Client: How does a binder grip a site where greasy side chains lie among charged groups and the backbone of a strand? It must cover the first without leaving the others short of partners.

Consultant: That is the problem posed by this nicotinamide-nucleotide amidohydrolase family protein from an Actinomycetota bacterium. Every structure and outcome we discuss is a computer prediction, with no laboratory measurement behind it.

Client: The binder is a nanobody, numbered sequentially along its chain.

Target sequence: MTEPSVATALIDSLRQSGLKLAVAESLTGGQVAAAIVDVPGASDVFLGGVVAYATAAKTGMLGLSPALLESRGAVDADVAAEMARSCAERFATSCGVSKDRVLGLSSTGVAGPASQDGKPAGTVYVAACLGESIQVLDFHFEGDRNQVREQATQSALGLAVSLLRQL

Starting nanobody: QVQLAESGGGLVQPGGSLRLSCSASGGSFRIILMGWYRQAPGKQRELVASIIPTDFEITNYADSVKGRFTISRDNVEKRVYLEMNNLKPEDTAVYYCNARHSLDHYWGQGTQVTVSS

Co-folded model of the target and the binder:
Amino acid sequence: MTEPSVATALIDSLRQSGLKLAVAESLTGGQVAAAIVDVPGASDVFLGGVVAYATAAKTGMLGLSPALLESRGAVDADVAAEMARSCAERFATSCGVSKDRVLGLSSTGVAGPASQDGKPAGTVYVAACLGESIQVLDFHFEGDRNQVREQATQSALGLAVSLLRQL
Amino acid sequence: QVQLAESGGGLVQPGGSLRLSCSASGGSFRIILMGWYRQAPGKQRELVASIIPTDFEITNYADSVKGRFTISRDNVEKRVYLEMNNLKPEDTAVYYCNARHSLDHYWGQGTQVTVSS
């Protein structure tokens, strides 16, 4: 018995499309990558990920503009978009894969219980980037810290599947 | 461009049920999230429920409607439903269908739901 997980669906879709995956996580702390790696055969498509938790790490590890981070804070739609774009590009370069064949997937937000950057707990952005196409979703999730992180993880994976499986 | 058509609103007594429907047509972009918002007189438009339209129906609900409302999707057509049960006077509002392409929101014209004894 098993109903396939959203992570399984993502890997199958990437494999069928000849695409690779890279992730950049903040509030989810590696949960997106872990959900992906849980699936046998993930190595066919998954290049890896970065947990860029500190704001400075977003610049140092992902090359995000310090001016953007200073003006918008780390919990922002443009920051999520740049995290997704940058991780796709960096993993493509490091792994010798064309960047237009790497889906970048990102998450940033406020898990709580305290607010951050003027945003209340539960504020989350997830983004997916493939080639020149970038999709960003914003959410306000309810629940405790771990519930917010889990919802952000599932929503990031869902966004990736939705992007690959045209409506 | 994208056109959203709502139906199913009306007048109902407290404790009653309604089912809203929304269909999406037109547009050449991907719709990556659909949902329902509502706006009562003098209040801000607020999220009621949303769904990422995949086989897994990844959903999100406002706390005020959890357990009473259910969002679902017809996978064959670009259509979403909102089943509203155990309706309360506080649910009275204009309900708007919403579709998302990235951060852009597309809206229907709205359908009035009135819960009154």
């Amino acid at each position: 018995m098993t109903e396939p997980s959203v992570a399984t669906a993502l890997i199958d879709s990437l494999r069928q499309s000849g695409l690779k995956l890279a992730v950049a996580e903040s509030l989810t702390g590696g949960q997106v990558a872990a959900a992906i790696v849980d699936v046998p055969g993930a190595s066919d498509v998954f290049l890896g990920g970065v947990v860029a938790y500190a704001t400075a790490a977003k610049t140092g590890m992902l090359g995000l503009s310090p001016a953007l981070l200073e003006s918008r804070g780390a919990v922002d739609a443009d920051v999520a978009a740049e995290m997704a774009r940058s991780c796709a590009e960096r993993f493509a370069t490091s792994c010798g894969v064309s960047k237009d064949r790497v889906l970048g997937l990102s998450s940033t937000g406020v898990a709580g219980p305290a607010s951050q950057d003027g945003k209340p707990a539960g504020t989350v952005y997830v983004a997916a980037c493939l080639g020149e196409s970038i999709q960003v979703l914003d959410f306000h999730f309810e629940g405790d810290r771990n519930q917010v992180r889990e919802q952000a993880t599932q929503s990031a994976l869902g966004l990736a599947v939705s992007l690959l499986r045209q409506l | 461009q994208v056109q959203l058509a709502e139906s199913g609103g009306g007048l109902v007594q407290p404790g009653g049920s309604l089912r809203l429907s929304c269909s999406a047509s037109g547009g050449s972009f991907r719709i990556i999230l659909m949902g329902w918002y509502r706006q009562a007189p003098g209040k801000q438009r607020e999220l009621v429920a949303s769904i990422i339209p995949t086989d897994f129906e990844i959903t999100n609900y406002a706390d005020s409607v959890k357990g009473r409302f259910t969002i679902s999707r017809d996978n064959v057509e670009k259509r979403v439903y909102l089943e509203m049960n155990n309706l309360k006077p506080e649910d009275t509002a204009v309900y708007y269908c919403n579709a998302r392409h990235s951060l852009d929101h597309y809206w229907g014209q709205g359908t009035q739901v009135t819960v009154s004894s």

Where does it sit?

Consultant: Mostly across the target's I134 to F141 strand and the helix carrying S155 to Q166. In our changes, the residue replaced is always the nanobody's, and the partners it touches are the target's.

Client: What happens with I32H and S102L?

Consultant: I32 in CDR1 rests against Q135 and L137, while S102 in CDR3 hydrogen-bonds to Q135 and the V136 backbone. The variant is predicted to bind far more weakly, with no reliable pose. Leucine has no hydroxyl to offer the strand, and histidine may be too polar beside L137.

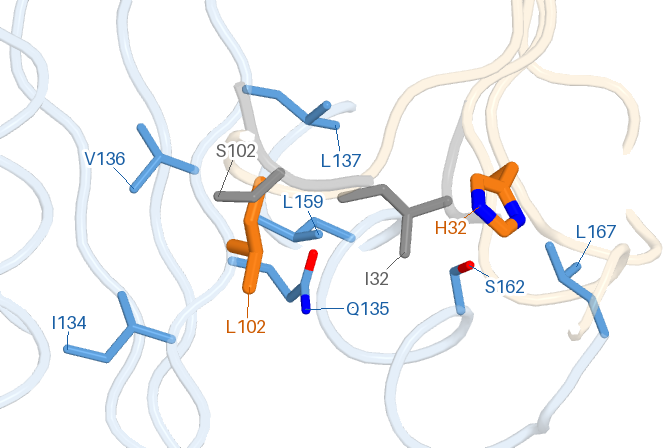
S102L and I32H are overlaid on the earlier pose near target Q135, V136 and L137, with old side chains gray, new ones orange and target residues blue. Throughout, dashed lines are the polar contacts of just the one model drawn; the text goes by what most predictions agree on, which may be fewer bonds.

Client: And L33Y with L103V?

Consultant: L33 in CDR1 covers L137 and F139; L103 in CDR3 touches A77 and V136. Predicted binding is sharply reduced, and the placement becomes uncertain. Tyrosine may crowd one hydrophobic contact, or valine fall short of the other.

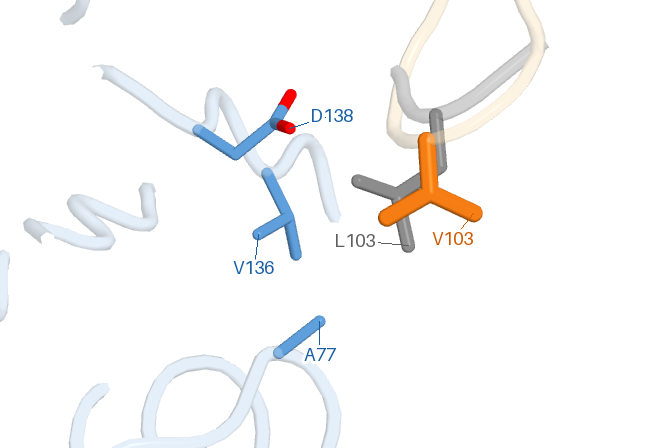
L103V is shown with target A77, V136 and D138.

Client: What about I31S and S102P?

Consultant: I31 in CDR1 has no lasting partner, whereas S102 bonds to the strand. The pair underperforms badly in silico, yielding no trustworthy complex. Proline lacks both a hydroxyl and a backbone NH, making it the likelier cause.

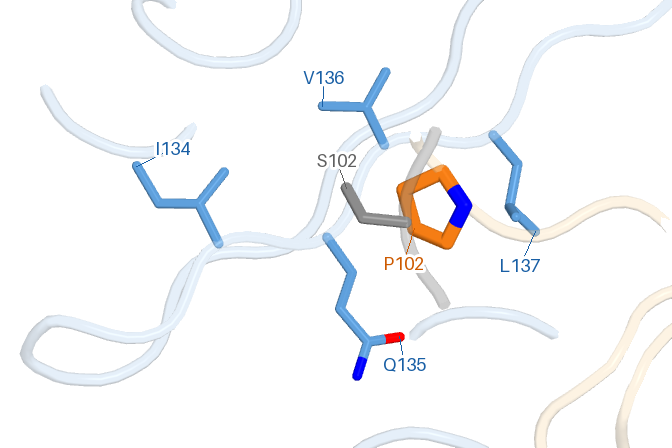
S102P appears beside target I134 to L137.

Client: Suppose we take F56Y and R100F?

Consultant: F56 in CDR2 lies on P4, S5, V6 and A9, and R100 in CDR3 forms a salt bridge with D138. This variant is far inferior by the score and has no settled pose. Phenylalanine cannot replace that charge pairing, though the tyrosine may also contribute.

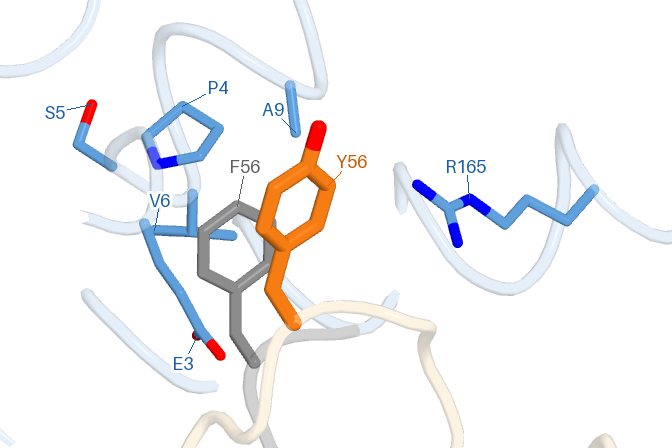
F56Y is drawn with target P4, S5, V6 and A9.

Client: How about I31R and I58E?

Consultant: I31 has no regular contact, and I58 in CDR2 only grazes V6, Q154, S155 and G158. Predicted binding drops steeply, leaving no dependable pose. Such light contacts explain little, although a new charge near that uncharged patch could be costly.

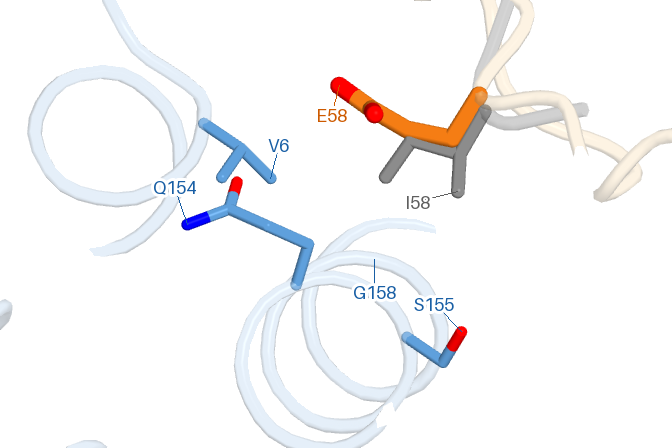
I58E is shown near target V6, Q154, S155 and G158.

Client: And P53Y with F56I?

Consultant: P53 in CDR2 brushes S162, and F56 covers the patch around V6. The variant is predicted to bind much more weakly, and its position is unresolved. Isoleucine stays hydrophobic but loses the flat ring, while tyrosine may reshape the loop.

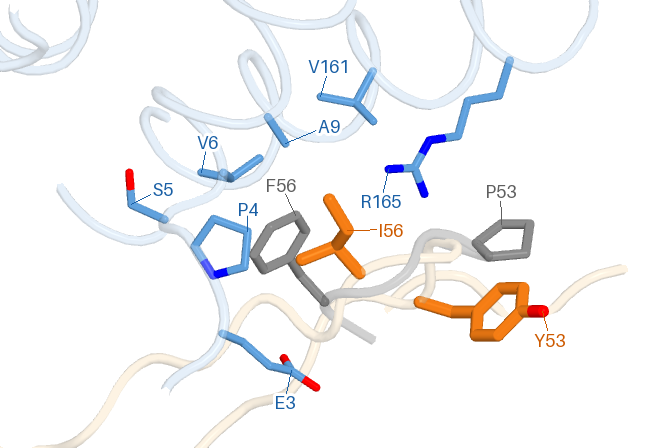
F56I and P53Y appear with target residues including V6, A9 and V161.

Client: What do D55E and S102N do?

Consultant: D55 in CDR2 pairs with R165, and S102 bonds to Q135 and V136. Predicted binding is improved, making this the current lead. E55 retains the salt bridge. N102 still touches Q135 and bonds to the V136 backbone, although the backbone bond to Q135 goes, as does F56's contact with P4. Both changes preserve the local chemistry, but the contacts do not explain the gain.

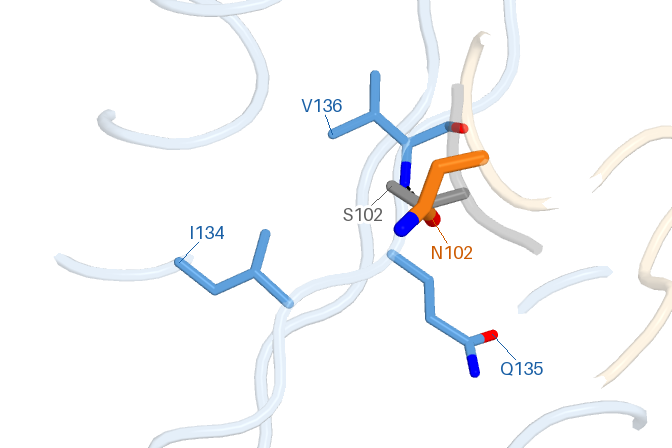
S102N is shown against target I134, Q135 and V136.

Client: From there, what about I32A and T54R?

Consultant: I32 meets Q135 and L137, while T54 in CDR2 sits against V161 and S162. The variant falls far below the current lead by the score, without a credible pose. Alanine probably leaves a gap, and arginine may be too large against the helix.

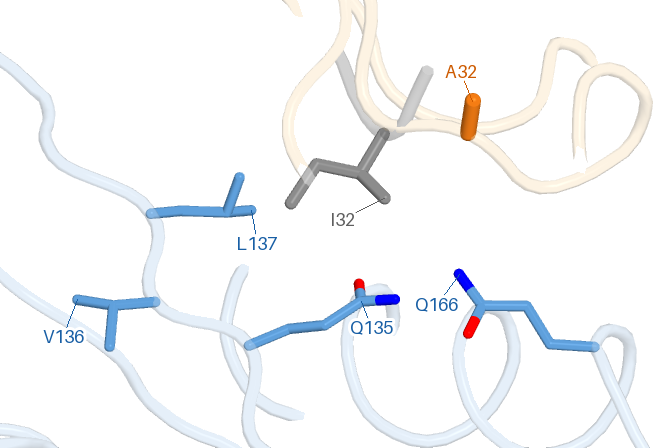
I32A is drawn with target Q135, V136, L137 and Q166.

Client: And T54H with F56R?

Consultant: T54 touches V161 and S162; F56 now covers S5, V6 and A9. In silico, the pair underperforms heavily and finds no clear placement. Histidine may crowd the helix, and arginine would put charge on a largely nonpolar patch near the target's R165.

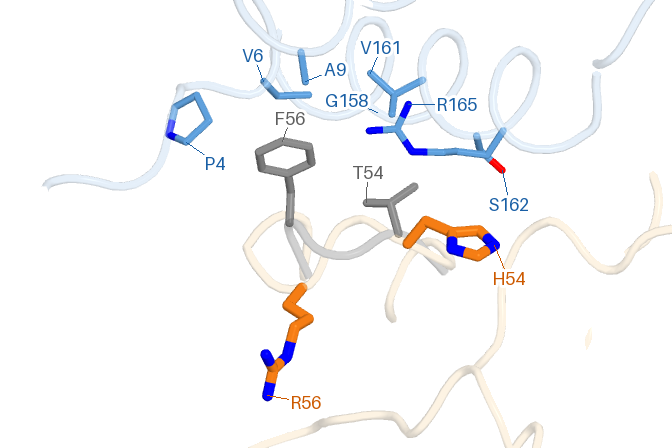
F56R and T54H are overlaid on the earlier pose near target V6, A9, V161 and R165.

Client: What if I32R accompanies L33Y?

Consultant: Together, I32 and L33 cover Q135, L137 and F139. Predicted binding is greatly reduced. Yet R32 touches Q135, L163 and Q166 and hydrogen-bonds to S162 and Q166, Y33 retains L137 and F139, and R100 gains a bond to the D138 backbone. Position 32 does lose L137, so the added polar bonds may be poor compensation for hydrophobic fit.

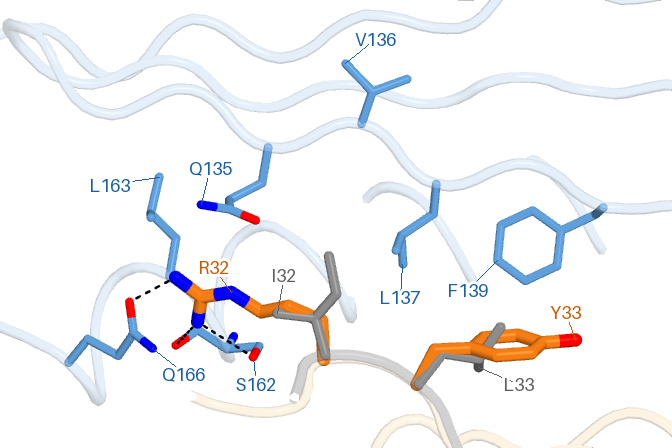
I32R and L33Y appear among target Q135, L137, F139, S162 and Q166.

Client: How do L33F and I58L fare?

Consultant: L33 lies on L137 and F139, and I58 now rests against Q154. The variant is predicted to bind far more weakly, with no convincing pose. Both changes remain hydrophobic, which suggests that shape matters. As with tyrosine, a ring at 33 may fit poorly.

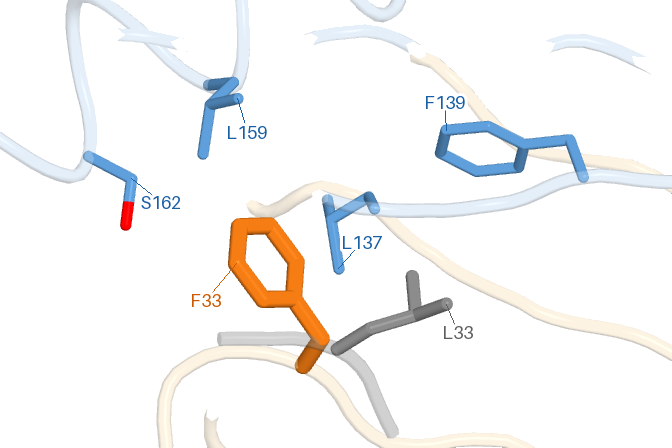
L33F is overlaid on the earlier pose beside target L137, F139, L159 and S162.

Client: And F56G with N102D?

Consultant: F56 covers S5, V6 and A9, while N102 touches Q135 and bonds to the V136 backbone. The result is markedly inferior by the score, and the pose is uncertain. Glycine removes the ring's whole contact surface, and aspartate lacks asparagine's side-chain hydrogen-bond donor. Either could matter.

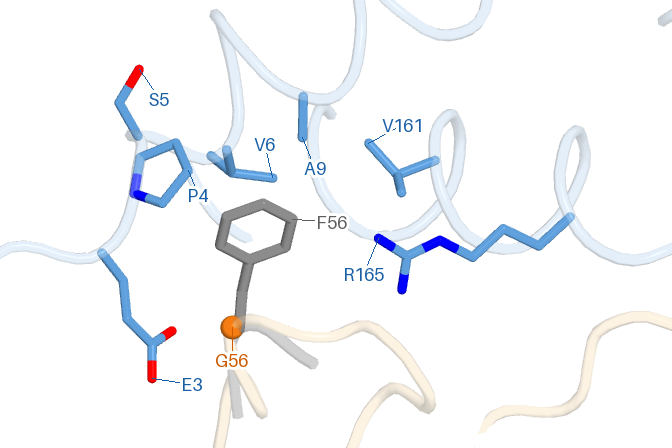
F56G is shown with target residues including S5, V6 and A9.

Client: What about R30P and P53M?

Consultant: R30 in CDR1 leans on Q166, and P53 has no consistent partner here. This variant outperforms the current lead in silico and replaces it. P30 still meets Q166, and M53 grazes S162. N102 gains a backbone bond to Q135, while I32 loses contact with that residue. Removing one proline and adding another may settle the loops better.

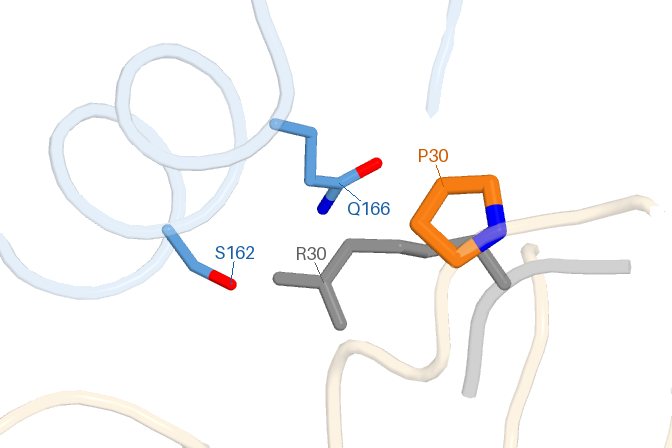
R30P is drawn with target S162 and Q166.

Client: Then M53L and F56Y?

Consultant: M53 skims S162, and F56 lies on S5, V6 and A9. Predicted binding is reduced by a wide margin. L53 still skims S162, but Y56 loses V6. In CDR1, I31 gains a backbone bond to Q166, and I32 trades L137 for Q135 and L159. Losing those two hydrophobic partners may outweigh the gains.

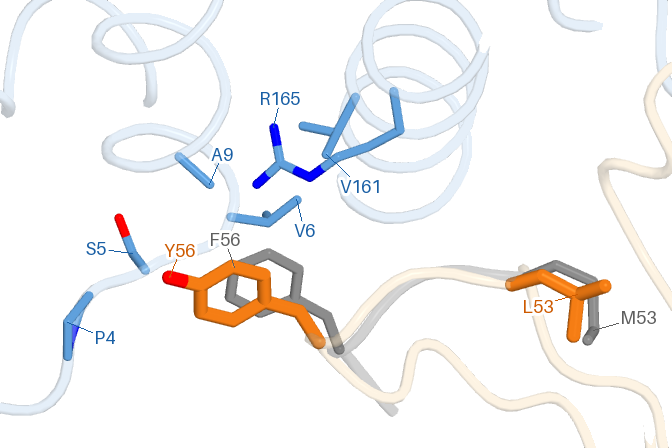
F56Y and M53L appear with target residues including S5, V6, A9 and V161.

Client: And H101Y with N102K?

Consultant: H101 in CDR3 just reaches Q135, while N102 bonds to Q135 and V136. The variant is predicted to bind much more weakly. Y101 remains marginal, and K102 loses both bonds, merely brushing I134, Q135 and V136. Lysine is probably too long to bond at this strand edge.

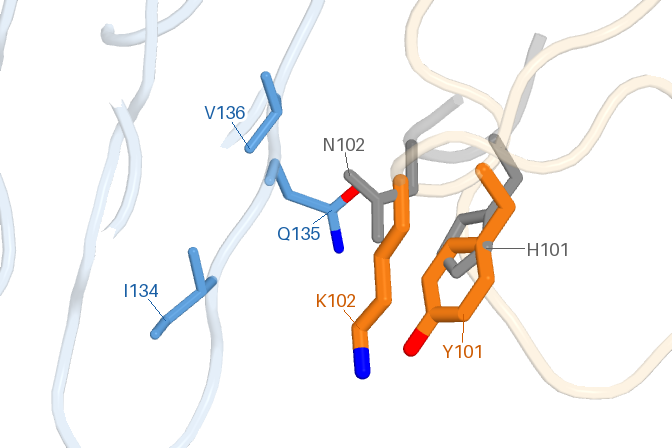
N102K and H101Y are shown beside target I134, Q135 and V136.

Client: What comes of S28T and I32L?

Consultant: S28 in CDR1 has no stable contact, and I32 now rests only on L137. The variant is superior by the score and becomes the current lead. T28 still has no steady partner, but L32 reaches Q135, L137 and S162. I52 in CDR2 gains F139, and the backbones of I31 and M53 bond to Q166 and S162, respectively. Leucine plausibly fits better between strand and helix, though its effect is not isolated.

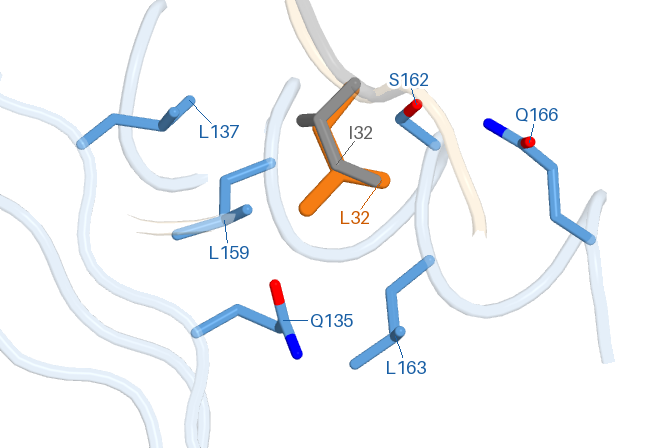
I32L is drawn among target Q135, L137, L159 and S162.

Client: How about I31E and F56Y?

Consultant: I31 now bonds through its backbone to Q166, and F56 covers S5, V6 and A9. Predicted binding is strongly reduced. E31 loses that bond, and Y56 exchanges S5 for P4. I52 loses F139, and framework residue N60 loses its bond to the H140 backbone, suggesting a wider shift. Every variant with Y56 has fared poorly, but always alongside another change.

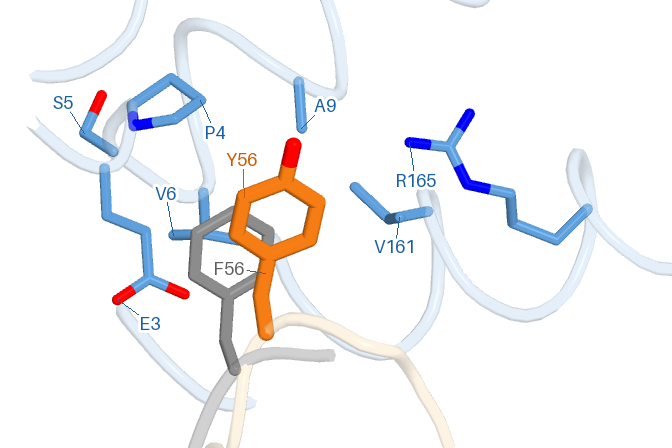
F56Y is shown near target P4, S5, V6 and A9.

Client: And L32G with T54N?

Consultant: L32 spans Q135, L137 and S162, while T54 lies against G158, V161 and S162. The pair underperforms by a long way in silico. G32 hardly reaches L137. N54 hydrogen-bonds to S162 and the G158 backbone, F56 gains V161, and N102 bonds to the I134 backbone. Again, new polar bonds seem unable to make up for lost packing.

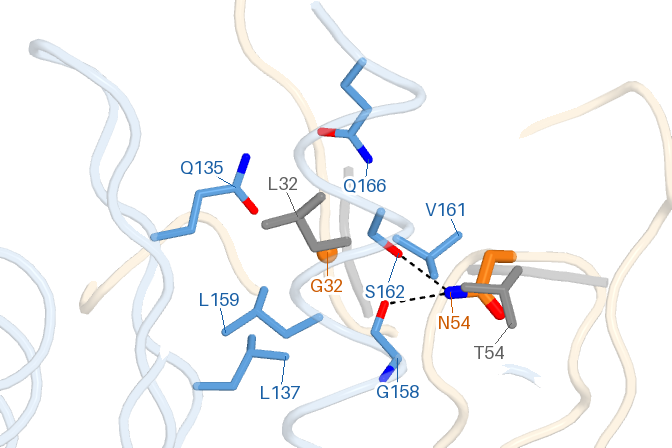
L32G and T54N appear with target L137, G158, V161 and S162.

Client: Which design is best overall?

Consultant: The one carrying S28T, R30P, I32L, P53M, D55E and S102N. It is predicted to bind far more tightly than the start, with a confidently modelled interface.

Final sequence: QVQLAESGGGLVQPGGSLRLSCSASGGTFPILLMGWYRQAPGKQRELVASIIMTEFEITNYADSVKGRFTISRDNVEKRVYLEMNNLKPEDTAVYYCNARHNLDHYWGQGTQVTVSS

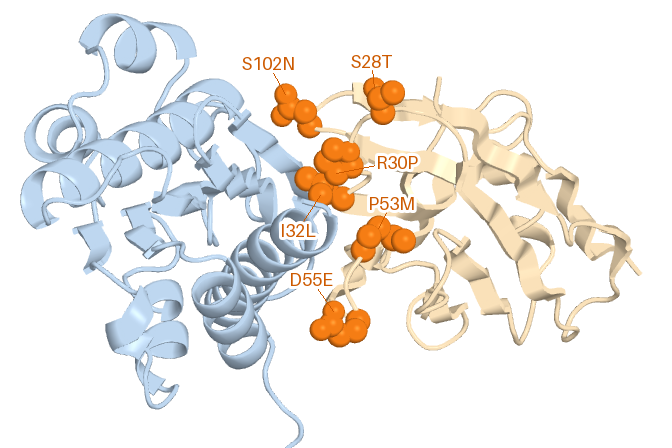
The whole final complex shows the target pale blue, the binder pale orange and the changed side chains as orange spheres.

Client: So what does this target want from a binder?

Consultant: The predictions favor well-fitted hydrophobic side chains: leucines at 32 and 33 over the target's L137 and F139, I52 against F139 and the helix, F56 over V6 and A9, and L103 on V136. They also favor a compact threonine at 54 against the helix, and isoleucine at 58 beside Q154.

Around these, they favor an acid at 55 for the target's R165, arginine at 100 for D138, and a small, neutral hydrogen-bonding residue at 102 for the strand backbone. The backbones at 31 and 53 add bonds to the helix.

They disfavor tiny or polar residues at 32, rings at 33, larger residues at 54, replacing F56, and charge, leucine or proline at 102. Since changes came in pairs, each individual preference remains an inference.